# A minibinder interface with a DUF3859 domain-containing protein

The target was a DUF3859 domain-containing protein from Paracoccaceae.

Target sequence: MIDPSVAALQLGVFCALQEMNQRPAPGTLSGWIHVPEGEIDFHWPDRQIVPAQIGLAFGVKSRMTPGVFASGEMRVYRPGRTTPETWDSTFTDLSDQFGFFRFDREDELIPGTWRFEAWAGETRLYAVEFEVAPTAALPRIAQACGAIS

Starting binder sequence: SNEPSIRLTFIGAGGDVRSVNILSSELDEIGKHDDPAEQRAAADRLTESLRARLAAAAEPGQPADFELANEALFREGQREVLLEIVRRRKAAQ

Structure prediction before any mutation:
Amino acid sequence: MIDPSVAALQLGVFCALQEMNQRPAPGTLSGWIHVPEGEIDFHWPDRQIVPAQIGLAFGVKSRMTPGVFASGEMRVYRPGRTTPETWDSTFTDLSDQFGFFRFDREDELIPGTWRFEAWAGETRLYAVEFEVAPTAALPRIAQACGAIS
Amino acid sequence: SNEPSIRLTFIGAGGDVRSVNILSSELDEIGKHDDPAEQRAAADRLTESLRARLAAAAEPGQPADFELANEALFREGQREVLLEIVRRRKAAQ
Repeated sequence: MIDPSVAALQLGVFCALQEMNQRPAPGTLSGWIHVPEGEIDFHWPDRQIVPAQIGLAFGVKSRMTPGVFASGEMRVYRPGRTTPETWDSTFTDLSDQFGFFRFDREDELIPGTWRFEAWAGETRLYAVEFEVAPTAALPRIAQACGAIS
Repeated sequence: SNEPSIRLTFIGAGGDVRSVNILSSELDEIGKHDDPAEQRAAADRLTESLRARLAAAAEPGQPADFELANEALFREGQREVLLEIVRRRKAAQ
């Protein structure tokens, strides 16, 4: 599931209520990706069960093996889709590559398995799955983002 | 020569993996500038030279060329990587 060129992988959920820069990403359904202005830490590290709630984000950070670099893309498969959303990503040993999805719209709150893949050409660097569940199943996380903001 | 260098390894479009050495003097050509625009221009020049070196770094059994999955992303990303390496070298001195 993880290529040997990946030295570290972190995953989780965070509250993404602050404004972020946006960049065009024509391979996504919205046409955009969010670009954080600074470092973002997971509020719930290692969590792969995600409430379907606007303002939450989830995803994967990766760090390459020392001296290893690649230019590639993220691929995110929403539940039931065989065609991923894609966007360009750079993978380095100097900083974390961060691939995440933020729920911005009601039509994005799709319960089920979300798969995140990172690719450098024909090489899959990692594949991670998250389970998105209705907020009623995860009330503590859903309420916590209101308190954090 | 015993000039210090760093080794960078790149994953190509077809899964080809190649490494090149960057000499301390090449990094110093970037770090000698105080003006950020001059530093970026120097990093871009080294980035351009790395493409030829990656092609030349073929090991036995590898293709003669080195295909990148995304050329524009390589140029942008590599500039930032080189600038960060230079920044860390200065901080460690």

All structures and binding changes came from a computational model assessing predicted interfaces, and none was measured.

## Helix 3, strand 1 and the adjoining loop

The first variant carried F74→L in helix 3 of the binder, and what this produced was weaker predicted binding. F74 had only grazed target S71, yet with leucine the model could not place the binder reliably. So light a contact did not explain the loss, and the starting design remained the baseline.

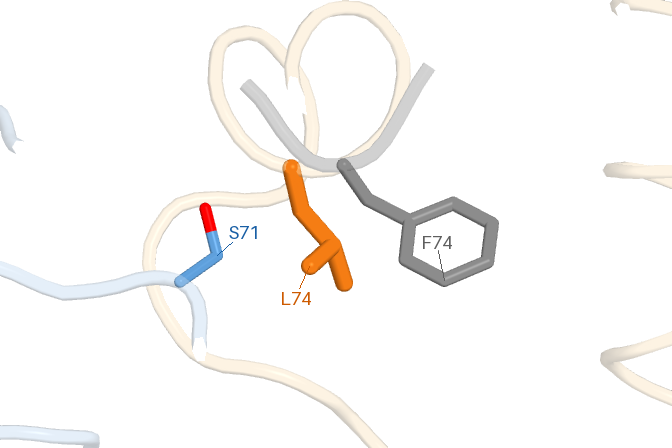
F74→L beside target S71, with the old side chain in gray, the new one in orange and the target in blue. These views use one predicted model apiece and draw its polar contacts as dashes; some don't hold up in repeat predictions, and the text doesn't count them.

When R75→P was introduced into helix 3, predicted binding improved greatly. Neither residue made lasting contact with the target, but the preceding binder loop became more engaged: A69 settled against target A120, and N70 gained packing and a backbone hydrogen bond with target S71. Proline restricts the backbone and is often accommodated near the start of a helix, so it may have helped position that loop. This variant became the baseline.

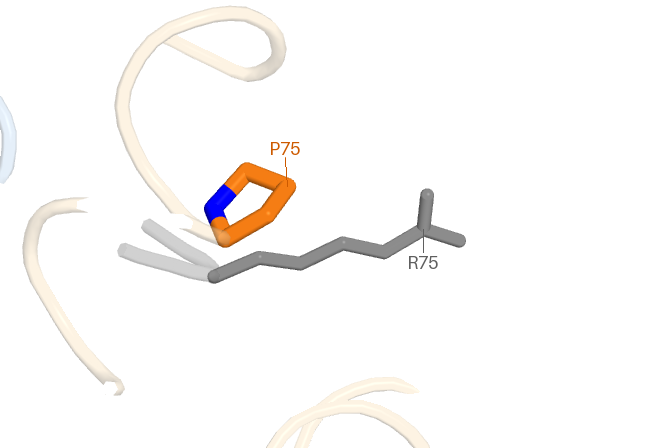
R75→P, with no target residue near enough to be drawn.

G14→K, in the loop after strand 1, sharply weakened modelled binding. Lysine, like glycine, only brushed target E122, and no salt bridge appeared despite their opposite charges. The binder shifted, and its L8 lost contact with target F69, suggesting that the cost lay in how this particular variant sat on the target. The change was set aside.

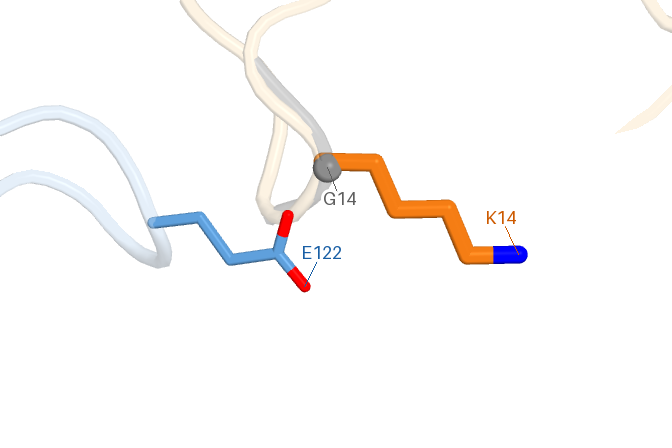
G14→K next to target E122.

After L8→R in strand 1, the predicted affinity was higher. Leucine had rested on target F69, whereas arginine lay against target G67 and formed a salt bridge with target D93. Binder F74 now packed against target F69, perhaps replacing the lost hydrophobic contact. These gains apparently outweighed a new approach of like charges between binder R88 and target R63, and R8 joined P75 in the baseline.

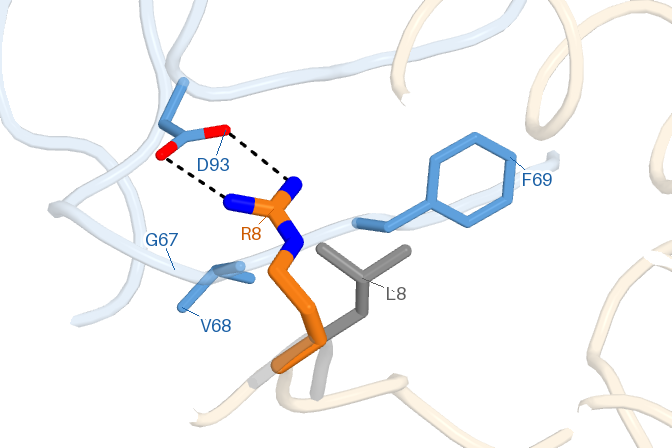
L8→R with target G67, V68, F69 and D93.

## The strand pairing, the helix face and the loop before helix 3

With F10→L in strand 1 and L73→I and E84→V in helix 3, computed binding fell steeply. In the baseline, F10 had lain against target F69, L73 against target S71, D88 and S89, and E84 against target L94. The variant had no dependable bound arrangement. It removed an aromatic ring and put two β-branched residues into a helix, where they are generally less favorable, but the effects could not be separated. None was kept.

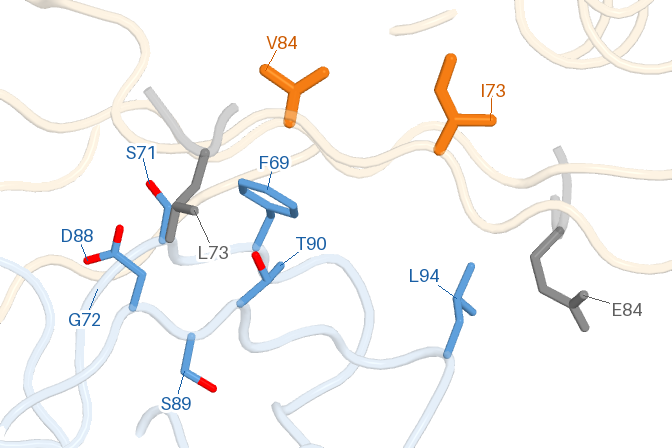
L73→I and E84→V overlaid on the baseline pose, near target F69, S71, D88, S89 and L94.

What Q78→M in helix 3 produced was essentially unaltered predicted binding. Both side chains barely reached target F69, so the more hydrophobic methionine apparently found little to cover. Binder N70 gained packing against target G72 without evident benefit, and the baseline retained glutamine.

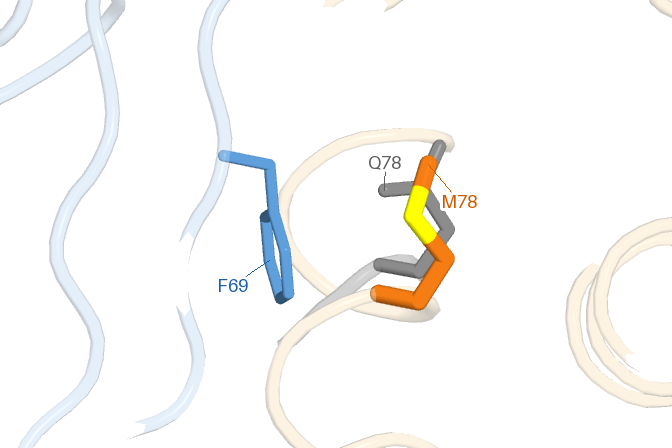
Q78→M beside target F69.

When R8→H and I11→V in strand 1 were combined with N70→S in the loop before helix 3, modelled binding weakened greatly. R8 had supplied the salt bridge to target D93, and I11 had fitted against target V68, A70 and A120. N70 had hydrogen-bonded to target S71, G72 and D88. The model found no convincing placement for the variant. Each replacement was shorter and might have fallen short of its partners, though none could be blamed individually. The baseline stood.

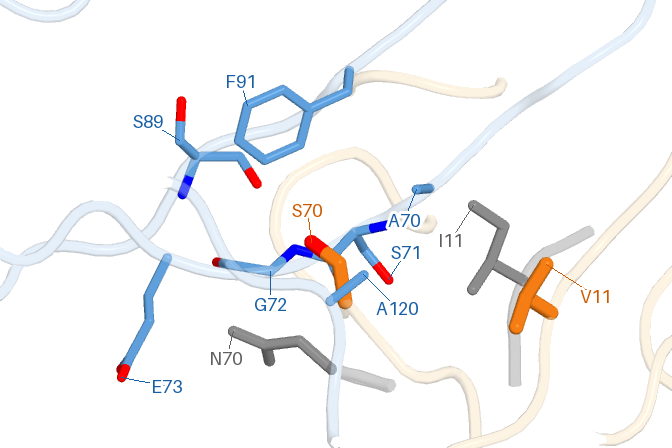
I11→V and N70→S overlaid on the baseline pose, near target A70, S71, G72, E73 and A120.

T9→W in strand 1 severely weakened predicted binding. The backbone of T9 had hydrogen-bonded to those of target G67 and F69, as neighboring strands do in a sheet, whereas W9 held no consistent contact with the target. Although those bonds did not involve the side chain, the bulky indole may have been incompatible with the alignment they required. Threonine stayed.

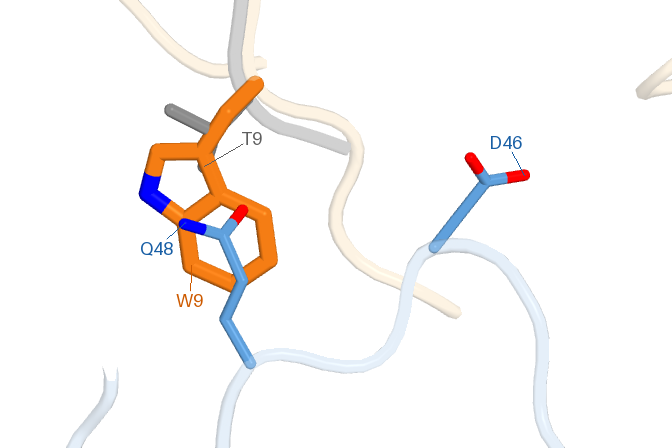
T9→W with target D46 and Q48, the baseline binder overlaid on the variant's pose.

After A69→D in the loop before helix 3, the computed affinity was much lower. Alanine had packed against target A120, but aspartate lay against target G121 instead, and binder N70 lost its packing with target S71. A carboxylate is costly to remove from water without a compensating partner, which may explain its poor fit beside these small, uncharged residues. The change was dropped.

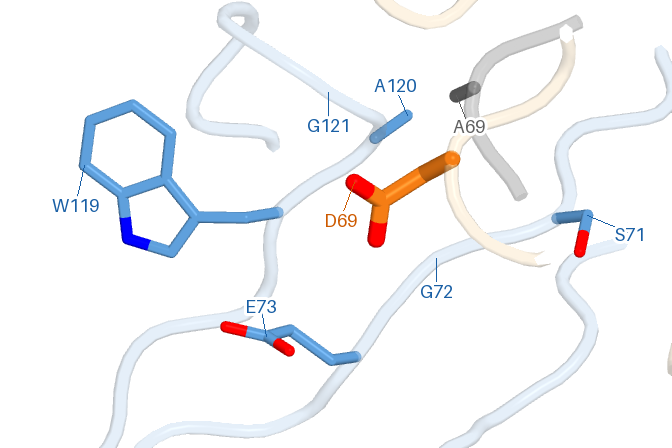
A69→D among target S71, G72, E73, W119, A120 and G121.

With Q78→A in place in helix 3, predicted binding stayed about level. Alanine grazed target F69 just as glutamine and methionine had. Similar results for three such different side chains suggested that this position contributed little, and the baseline was unchanged.

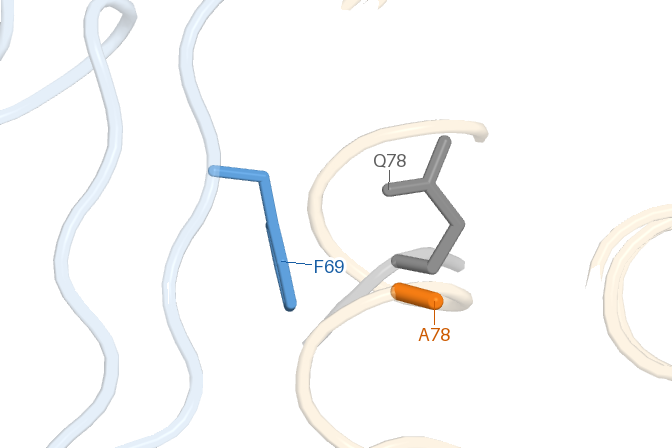
Q78→A beside target F69.

## The surface around target F69 and E122

Together, F10→A in strand 1, G14→R in the following loop and G77→L in helix 3 produced far weaker modelled binding. F10 had packed against target F69, while G14 had skimmed target E122 and G77 had skimmed target F69 and T90. The variant could not be placed with confidence. Losing the ring, altering the loop or crowding the helix face could each have contributed, and all three changes were discarded.

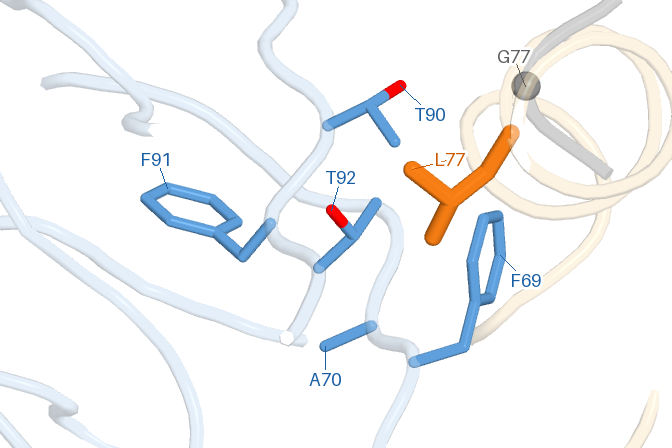
G77→L overlaid on the baseline pose, with target F69, A70, T90, F91 and T92.

When G15→T was introduced into strand 2, predicted binding stayed about the same. Glycine had lightly touched target T123, and threonine brushed both that residue and target E122. The backbone hydrogen bond to target E122 passed from binder A13 to G14, apparently an even exchange. The baseline kept G15.

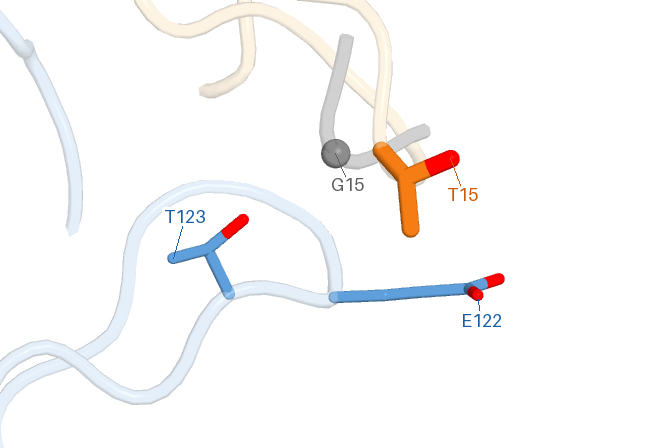
G15→T with target E122 and T123.

F10→H in strand 1, with L73→M and E84→Q in helix 3, greatly weakened computed binding. The original residues had covered target F69, the patch around target S89, and target L94, respectively, and no reliable complex emerged without them. Histidine is more polar than phenylalanine, methionine is more flexible than leucine, and glutamine lacks glutamate's charge. Which difference mattered was unresolved, and the variant was not adopted.

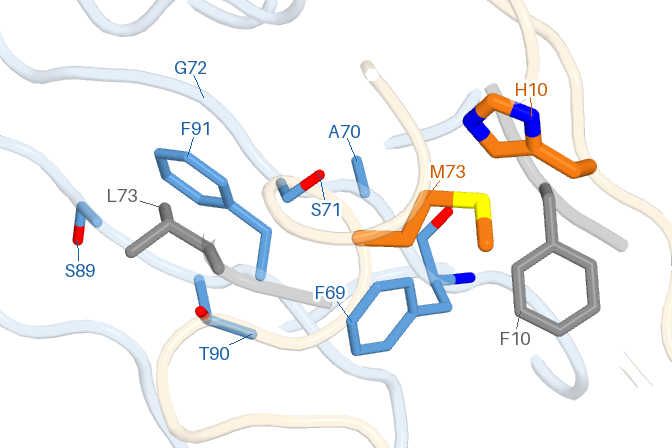
L73→M and F10→H overlaid on the baseline pose, near target F69, S71, S89 and T90.

After I11→L in strand 1, the predicted affinity was far lower. I11 had combined backbone hydrogen bonding to target F69 with packing against the nonpolar target residues V68, A70 and A120. With leucine, the binder's position became uncertain. Because the two residues are isomers, shape was the likely cause: isoleucine's β-branch favors a strand and may also have fitted this patch better. I11 was retained.

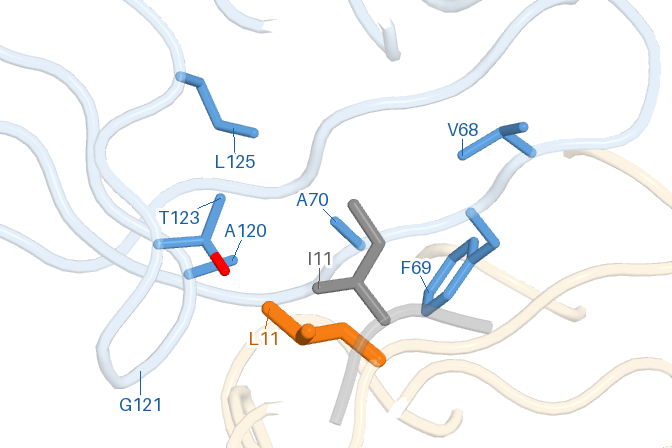
I11→L overlaid on the baseline pose, near target V68, F69, A70, A120 and L125.

With F10→I in place in strand 1, modelled binding fell sharply. Isoleucine still packed against target F69, but binder A13 lost its backbone hydrogen bond to target E122, and binder L73 lost its packing with target S71. Hydrophobic contact alone thus seemed insufficient, and the flat phenyl ring may have helped seat the wider interface. The baseline kept F10.

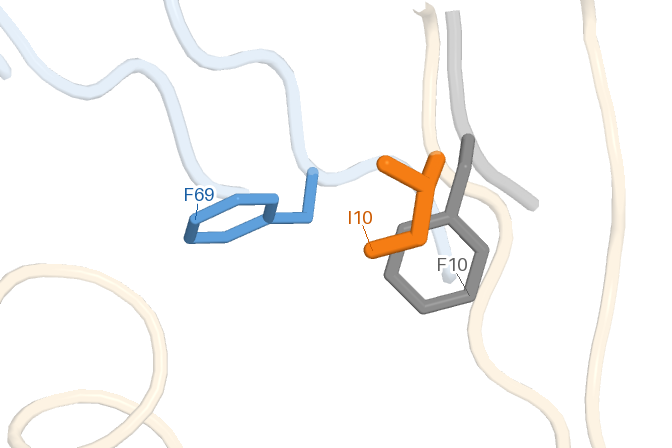
F10→I against target F69.

## The binder loops and the start of helix 3

What the loop changes G14→K, E59→K and N70→Q jointly produced was tighter predicted binding. K14 only brushed target E122, and position 59 had no sustained target contact before or after. N70 had hydrogen-bonded to target S71, G72 and D88, whereas the longer Q70 packed against those residues and hydrogen-bonded to target E73. Binder L73 gained contact with target T90, while binder A69 lost its packing with target A120.

The contacts made Q70 a plausible contributor, but no variant tested it alone. G14→K had been strongly unfavorable in an earlier baseline, so its effect probably depended on the surrounding sequence. All three changes entered the baseline.

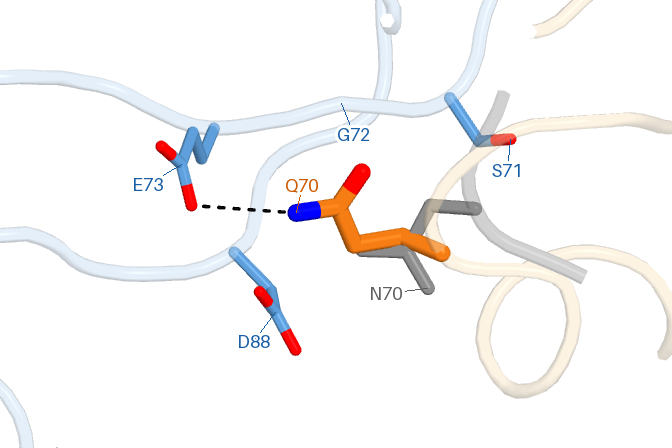
N70→Q with target S71, G72, E73 and D88.

When F74→L was introduced into helix 3 of this baseline, predicted binding weakened greatly. F74 had by now come to rest against target F69, and with leucine the model again found no trustworthy placement. Loss of contact between the aromatic rings may have added to the penalty. Since leucine had also fared poorly before that contact existed, F74 may have supported the binder's own shape as well. The change was not kept.

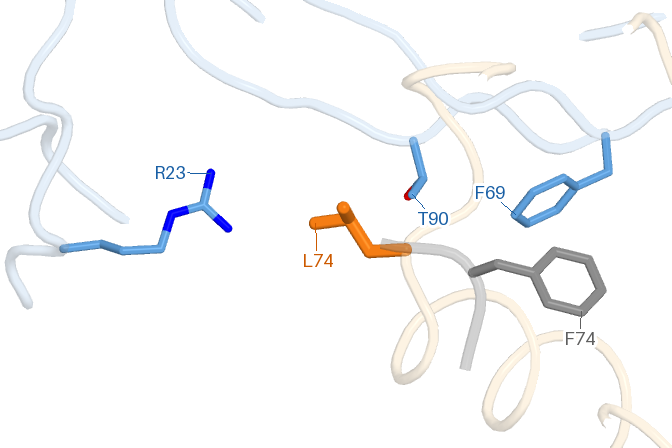
F74→L overlaid on the baseline pose, with target R23, F69 and T90.

## The interface as a whole

The best design carried L8→R, G14→K, E59→K, N70→Q and R75→P. Its interface was modelled with confidence, and its predicted binding was far better than that of the starting design.

Final binder sequence: SNEPSIRRTFIGAKGDVRSVNILSSELDEIGKHDDPAEQRAAADRLTESLRARLAAAAKPGQPADFELAQEALFPEGQREVLLEIVRRRKAAQ

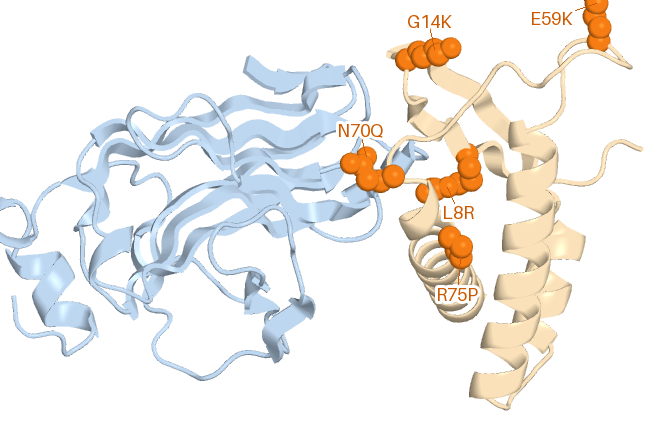
The whole final complex, with the target in pale blue, the binder in pale orange and side chains that differ from the start as orange spheres.

The predictions favored a binder that paired its backbone with the target, through T9 and I11 to the G67–F69 stretch of the target and through A13 to target E122. They also favored surrounding target F69 with binder F10, F74 and V81. Shape appeared to matter as much as hydrophobicity, with phenylalanine preferred at binder positions 10 and 74 and isoleucine at 11. Along helix 3, L73 covered target S71 and D88–T90, while E84, I85 and R88 met target L94, although none of these was tested individually.

Around this core, the predictions favored arginine at binder position 8, within reach of target D93, and proline at 75. Glutamine at 70, reaching target E73, was supported only as part of a combination. The changes tried at binder positions 15 and 78 made little difference. The predictions argued against bulky tryptophan at 9, acidic aspartate at 69, and even seemingly conservative hydrophobic replacements at 10, 11 and 74.